A helical minibinder against an arthropod ankyrin repeat and IBR domain protein

A cysteine sits on one helix of this site, with a leucine and two histidines close by. A neighbouring helix offers a tyrosine, a few polar side chains and a run of small or branched hydrophobic ones. The target is an arthropod ankyrin repeat and IBR domain-containing protein 1-like, possibly just one domain of it, and the binder has 81 residues.

Target sequence: MGSTSSKFKKNLQHGDEYAAMKIYQNTPELRKYFNPNSSYGESHHHNTSLHYAAKHGMKHLLRAFLNDLGGNPNKKNIFNETVLHCACHIIHNTNYSAQDRRAACVQLLIHWRGSKLSDGNREKIDLSAQDQVK

Starting binder: MKEWAKKLIELLLKGAIETKDLRIRKIQAKPMLIVLEAAGPESDDDEKAEAVLERMAATDDPEEFQKNLEELKALIEKIMQ

Folding the sequences together gives this model.
């Protein structure tokens, strides 16, 4: 897991969706135990794997993190940016597929529902945090 | 329009790619529509913005797309005030 997990995280960070997905699909322990909520550390602005997946439009990995691995899309990096902010901040790309994947990431995040709360409603994306981002 | 939606739409519009490929330009309207529909239009200007976005997504004419984009920018500026 160690060097495979590190390689996976590096591919997420650098936006190599094909390489990241290949590792994810071929590594059962990663699909079961990977923690998408872990910070990449101070040198990487405390981004999580969710931030990078959203930033790069990795819709399938983002869905897996949210649905299968307990990903928390409300985590903030050092700039107080949520995962949704990263999905909306367009990385330059003239590719139709990349733009379509970004829209899918926005859809996933806006409609995300997490753990059930005491009032019977589920956790949802924290939309108030957007007021603090520039 | 709800404040969170204004912020996200502003980011999406600011980041819109300048390209002549109408397919790419049309798909850029999609995430803005997702945000606006999730927030729920609240004003006549919000409803107009939704209609403009729908026209942008539907048009096969690059010049018509550009006209709608400029209309959208003006509407969003007004909404942000």
């Amino acid at each position: 897991m160690g060097s495979t997990s590190s390689k996976f995280k590096k591919n997420l960070q650098h936006g190599d969706e094909y390489a990241a997905m290949k590792i994810y699909q071929n590594t059962p322990e990663l699909r079961k135990y990977f923690n998408p909520n872990s910070s990449y550390g101070e040198s990487h602005h405390h981004n999580t794997s969710l931030h990078y997946a959203a930033k790069h439009g990795m819709k399938h990995l983002l869905r897996a993190f949210l649905n299968d691995l307990g990903g928390n899309p409300n985590k903030k990096n050092i700039f107080n940016e949520t995962v949704l902010h990263c999905a909306c901040h367009i990385i330059h790309n003239t590719n139709y597929s990349a733009q379509d994947r970004r829209a899918a990431c926005v859809q996933l995040l806006i409609h995300w529902r997490g753990s059930k709360l005491s009032d019977g409603n589920r956790e949802k994306i924290d939309l108030s945090a957007q007021d603090q981002v520039k | 329009m709800k404040e969170w939606a204004k912020k996200l739409i502003e980011l999406l519009l600011k980041g819109a790619i300048e390209t002549k490929d109408l397919r790419i330009r049309k798909i850029q309207a999609k995430p803005m529509l997702i945000v606006l529909e999730a927030a729920g239009p609240e004003s006549d200007d919000d409803e107009k913005a939704e209609a403009v976005l729908e026209r942008m997504a539907a048009t096969d004419d690059p010049e018509e797309f550009q006209k709608n984009l400029e209309e959208l920018k003006a509407l969003i500026e007004k909404i942000m005030q």

Structures and outcomes here are all computed, with each change in binding reflecting how a prediction model rates the interface.

In the starting model, binder helix 1 lies across target L84, C88, L127 and Q130, while helix 2 follows the target from N95 to I110. Every swap is in the binder, and each variant is built on and compared with the working design, the best so far.

We begin with L8M/K30E. L8, in helix 1, packs against target L84, C88 and Q130, and K30, in helix 2, forms a salt bridge with D100 and rests on A103. Predicted binding is much weaker, and the model finds no reliable pose. A glutamate facing D100 could repel it, but the methionine may be just as responsible.

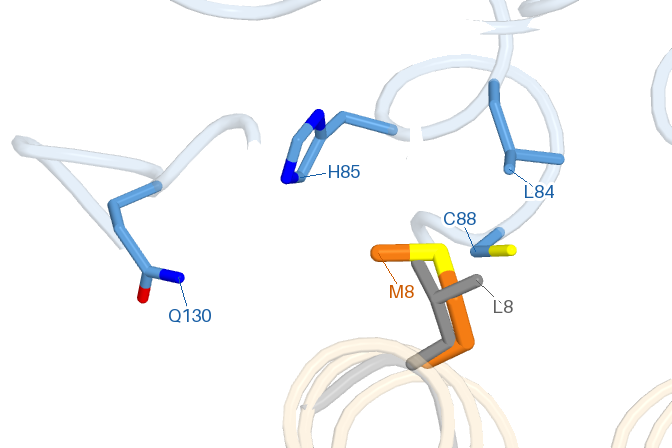
L8M near target L84, H85, C88 and Q130, with the old side chain gray, the new one orange and target residues blue. Throughout, dashed lines are the polar contacts of just the one model drawn; the text counts only contacts that most of the models share.

L8->P alone replaces that same leucine over L84, C88 and Q130. The swap is expected to hurt. Proline reaches only H85, and although binder K14 gains I90 and I34 gains V106, K7 leaves Q130 and R23 leaves Y96. In this setting the short ring probably cannot replace leucine's packing.

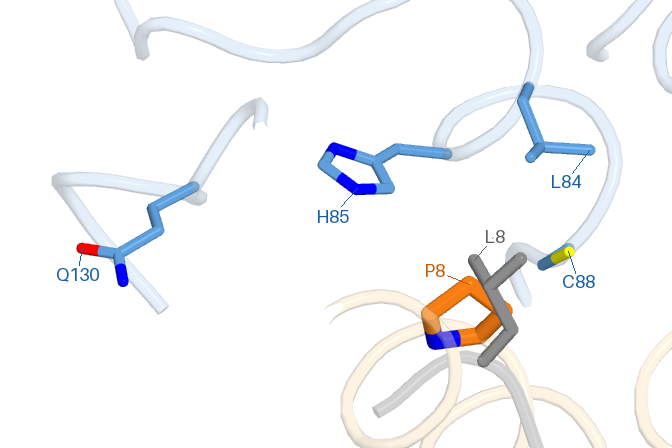
L8P beside target L84, H85, C88 and Q130.

Q28M/A38F changes helix 2, where Q28 lies against target Q99 and A38 against I110. The calculation disfavors the pair. M28 moves to I90 and R102, F38 touches I110 and H111, and binder I24 picks up Q99. The new contacts do not explain the loss, and neither swap is isolated.

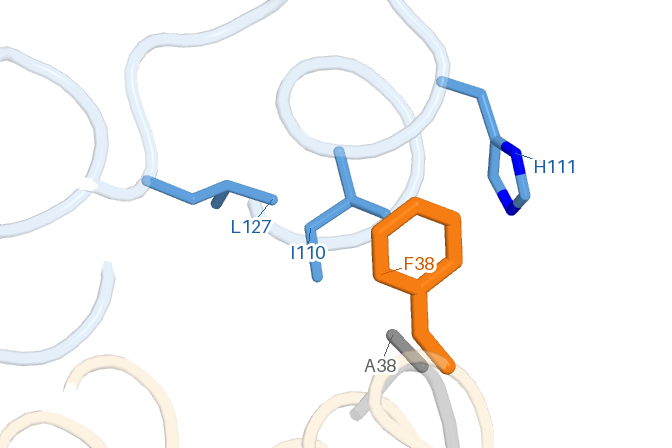
A38F with target I110, H111 and L127.

L8M/G15S again replaces the leucine on L84, C88 and Q130, along with a helix 1 glycine that only grazes target I90. Predicted binding is sharply reduced, with no dependable placement. Both methionine variants fare this way, which casts suspicion on M8, though it always has a companion swap.

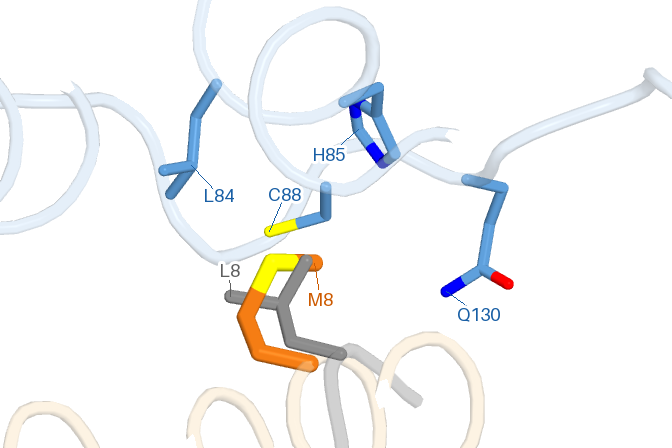
L8M shown against target L84, H85, C88 and Q130.

R23->W exchanges the helix 2 arginine lying on target Y96. Predicted binding is weaker. Tryptophan still meets Y96, while K7 loses Q130 over on helix 1. An aromatic partner for the tyrosine evidently brings no advantage, and the bulkier ring may disturb how the binder sits.

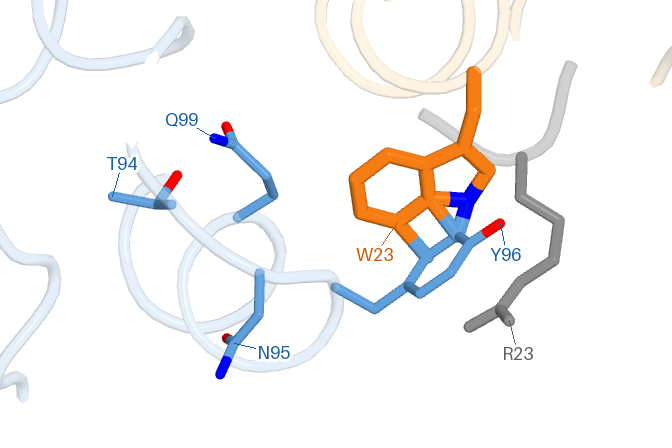
R23W by target T94, N95, Y96 and Q99, with the old binder laid onto the new pose.

K30->N replaces the lysine that pairs with target D100 and leans on A103. Predicted binding is essentially unchanged, and the starting sequence remains the working design. Asparagine merely brushes A103, and I24 gains Q99. The salt bridge seems dispensable, as exposed ion pairs often are when water competes for both charges.

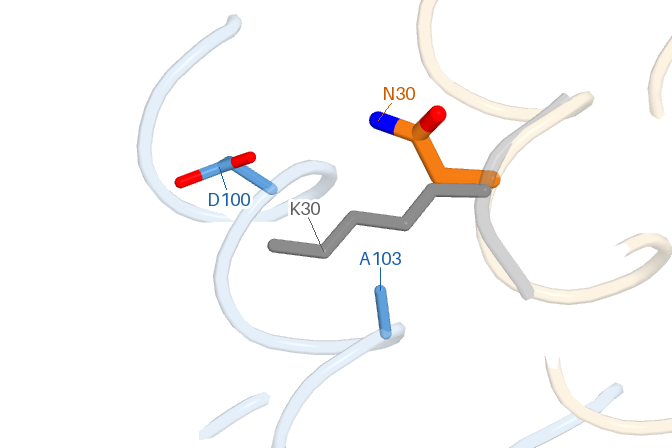
K30N opposite target D100 and A103.

L11->T alters the helix 1 leucine that covers target C88. This is expected to hurt badly, and the binder has no convincing pose. Threonine is shorter, more polar and less comfortable in a helix, so it probably leaves the hydrophobic cysteine poorly covered.

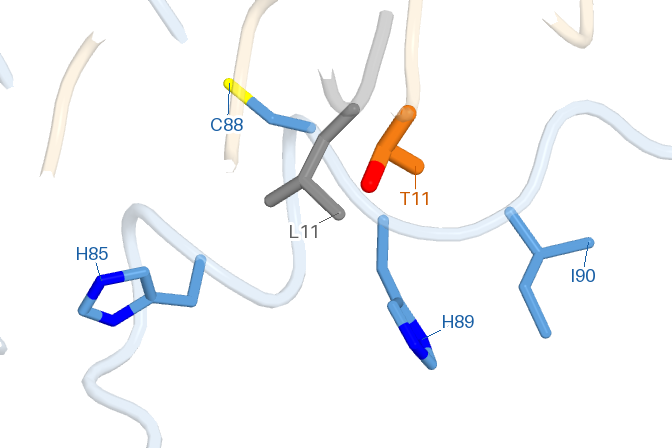
L11T among target H85, C88, H89 and I90.

K30->Y puts a ring in place of the lysine by D100 and A103. The calculation strongly disfavors it and cannot settle on a complex. Since asparagine is tolerated, the lost charge is an unlikely cause, and crowding by the rigid ring fits better.

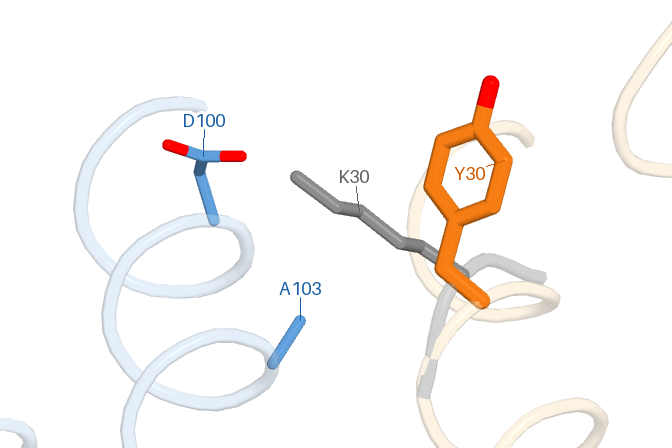
K30Y near target D100 and A103.

With L8->E, an acid replaces the leucine against L84, C88 and Q130. Predicted binding is far weaker, with no trustworthy pose. Burying a carboxylate against leucine and cysteine would strip its water without offering a countercharge.

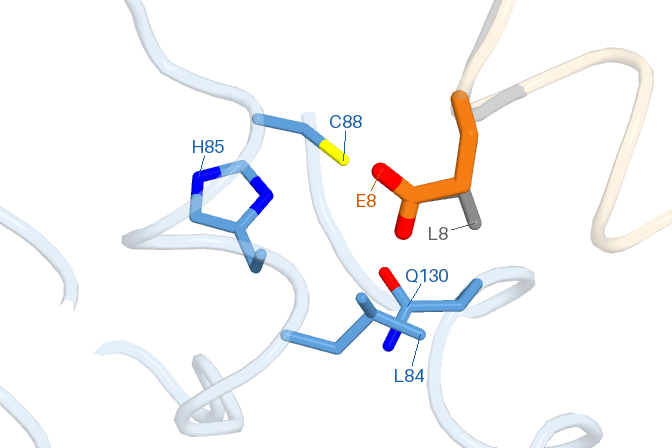
L8E by target L84, H85, C88 and Q130, with the variant laid onto the earlier design's pose.

E3L/L11F combines two helix 1 swaps, at a glutamate that hardly reaches target D131 and at the leucine on C88. Predicted binding drops steeply and the placement becomes uncertain. Phenylalanine may fit poorly over the cysteine, although a contribution from L3 cannot be excluded.

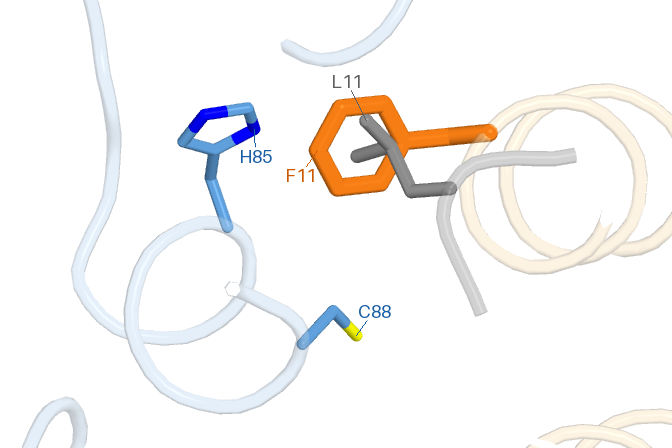
L11F next to target H85 and C88.

I34->E changes the helix 2 isoleucine resting on target A103 and Q107. The swap is strongly disfavored by the calculation, which yields no credible complex. The likely trouble is a charge pressed onto a largely nonpolar stretch of helix.

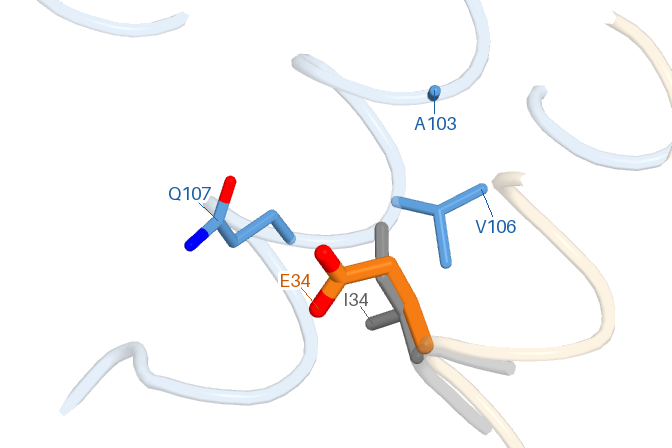
I34E facing target A103, V106 and Q107.

L11R/R23W replaces the leucine on C88 and the arginine on Y96. Predicted binding is greatly reduced, and no firm pose emerges. W23 alone costs less and keeps a pose, so the charge at position 11 probably adds to the damage.

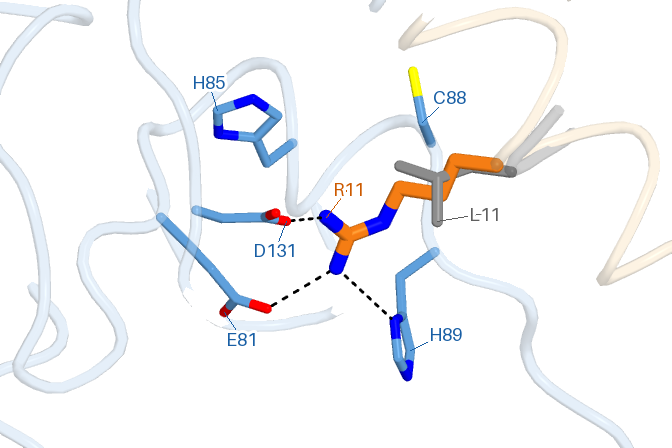
L11R with target E81, H85, C88, H89 and D131.

L8P/P31T moves the proline between helices, replacing the leucine on L84, C88 and Q130 and the helix 2 proline on A103. Predicted binding is much stronger, and this becomes the working design. The binder shifts, placing P8 on L84 and H85 and T31 on V106. W4 gains L84, K7 trades Q130 for H85, Q28 hydrogen-bonds to Q99, and K30 lets go of D100 and A103. Because P8 alone is disfavored, T31 makes the difference between those two variants, but whether it needs P8 is untested. Restoring a backbone hydrogen bond may relax helix 2 into a position where the compact P8 fits.

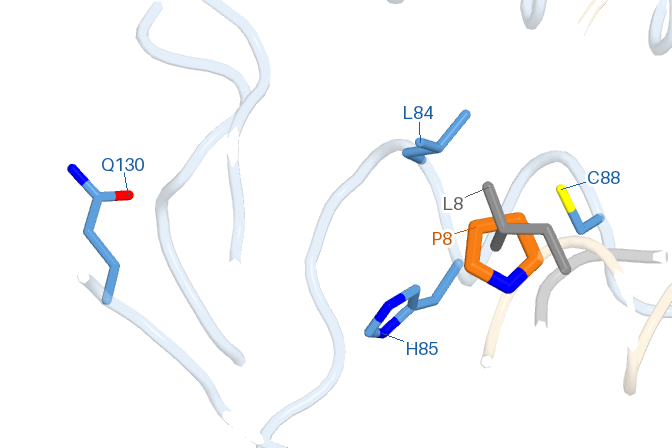
L8P alongside target L84, H85, C88 and Q130.

On this background, I27->V trims the helix 2 isoleucine spanning target Y96, Q99 and D100. The calculation sees little difference, so isoleucine stays. Valine keeps Y96 and Q99 and gives up D100, suggesting that the first two supply the useful packing.

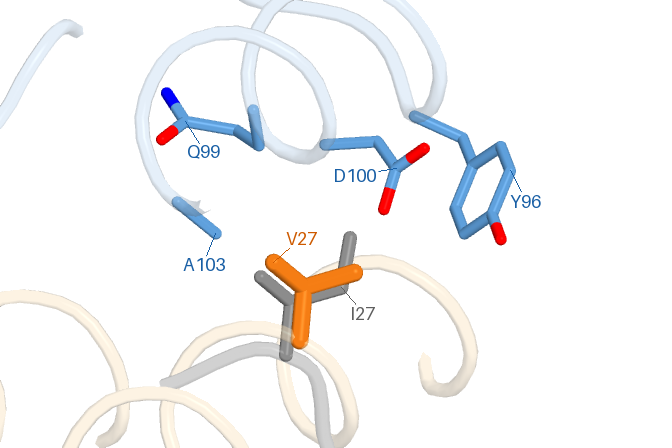
I27V against target Y96, Q99, D100 and A103.

E10->Q neutralizes a helix 1 glutamate with no lasting target contact. Predicted binding stays about level, and the swap is not kept. Glutamine finds no steady partner either, as one would expect for a solvent-facing position.

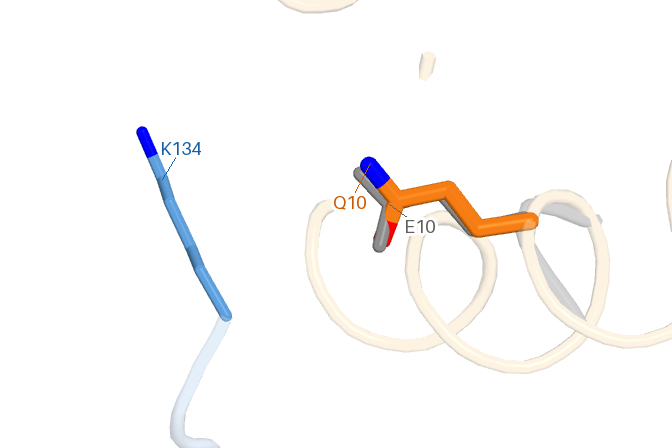
E10Q and target K134.

In E3H/L11W, the old glutamate just skims target K134 and the old leucine now packs on H85, C88 and H89. The pair is expected to hurt. H3 grazes D131, and W11 spreads to E81 and I90 while keeping leucine's partners. P8 exchanges L84 for C88, K14 gains I90, and K7 loses H85. The large ring may displace its neighbours, though H3 is not tested separately.

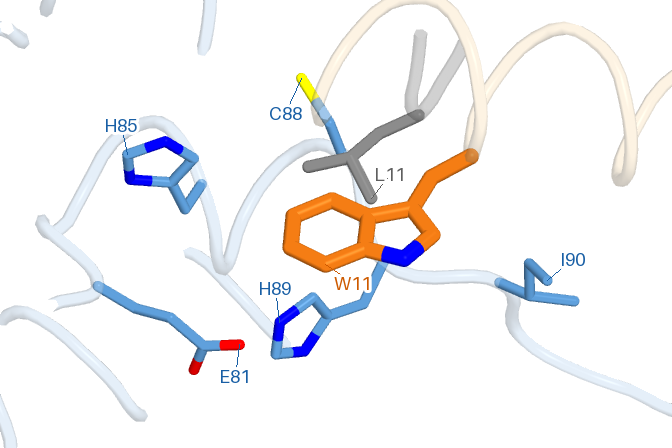
W11 from the L11W swap amid target E81, H85, C88, H89 and I90.

Q28->N shortens the glutamine that hydrogen-bonds to target Q99. Predicted binding is reduced. Asparagine makes no steady contact, and I24 loses T94. The amide is the same but one methylene closer to the backbone, so it probably falls short of its partner.

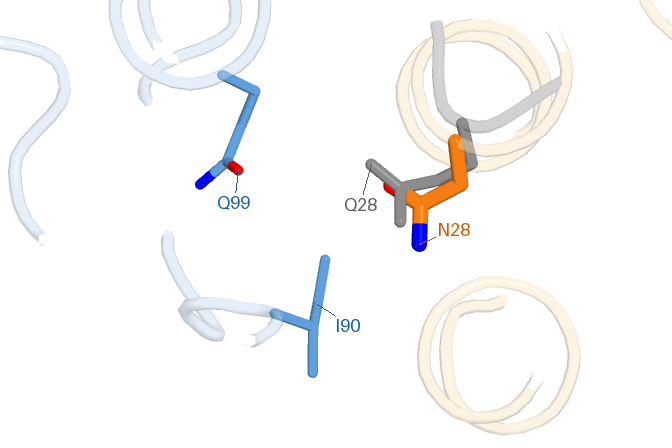
Q28N near target I90 and Q99.

I34->L rearranges a side chain that, in the shifted pose, only lightly touches target Q107 and I110. Predicted binding is improved, and the swap is carried forward. Leucine packs properly on Q107. Branching farther from the backbone probably improves its reach and suits the helix, while keeping the nonpolar character that glutamate lacks.

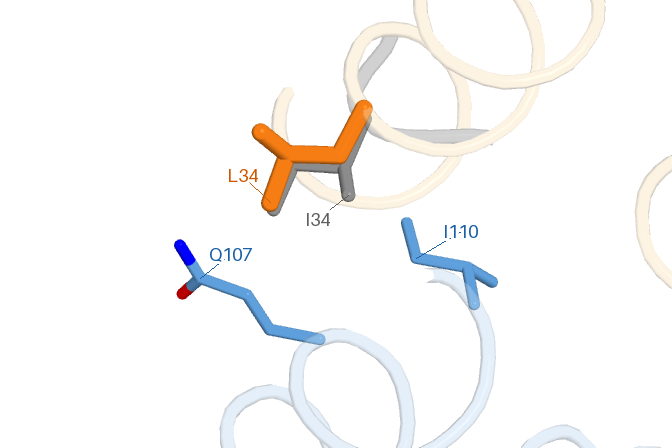
I34L beside target Q107 and I110.

The best design overall is L8P/P31T/I34L, with a confidently modelled interface and much stronger predicted binding than the start.

Final binder: MKEWAKKPIELLLKGAIETKDLRIRKIQAKTMLLVLEAAGPESDDDEKAEAVLERMAATDDPEEFQKNLEELKALIEKIMQ

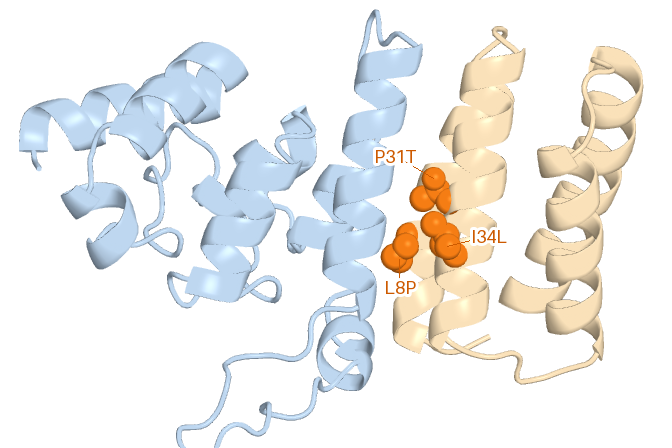
The final complex, with the target pale blue, the binder pale orange and side chains that differ from the start as orange spheres.

The predictions favor a binder that covers the target's C88 patch with medium-sized aliphatic side chains. On helix 1, L11 lies over H85, C88 and H89, and every variant replacing it is disfavored. L12 also meets C88, and W4 covers L84, I110 and L127, though neither is varied. Position 8 suits a nonpolar residue, leucine in the original pose or proline when accompanied by T31.

On helix 2, the predictions favor arginine over tryptophan at 23 against Y96, isoleucine or valine at 27, a glutamine long enough to reach Q99 at 28, threonine at 31 on V106 in the P8 background, and leucine at 34 against Q107. I24 and A38 complete that face. The salt bridge to D100 and the charge at 10 appear optional. The things to avoid are acids at 8 and 34, a short polar residue at 11, and bulky rings at 23 and 30 and probably at 11.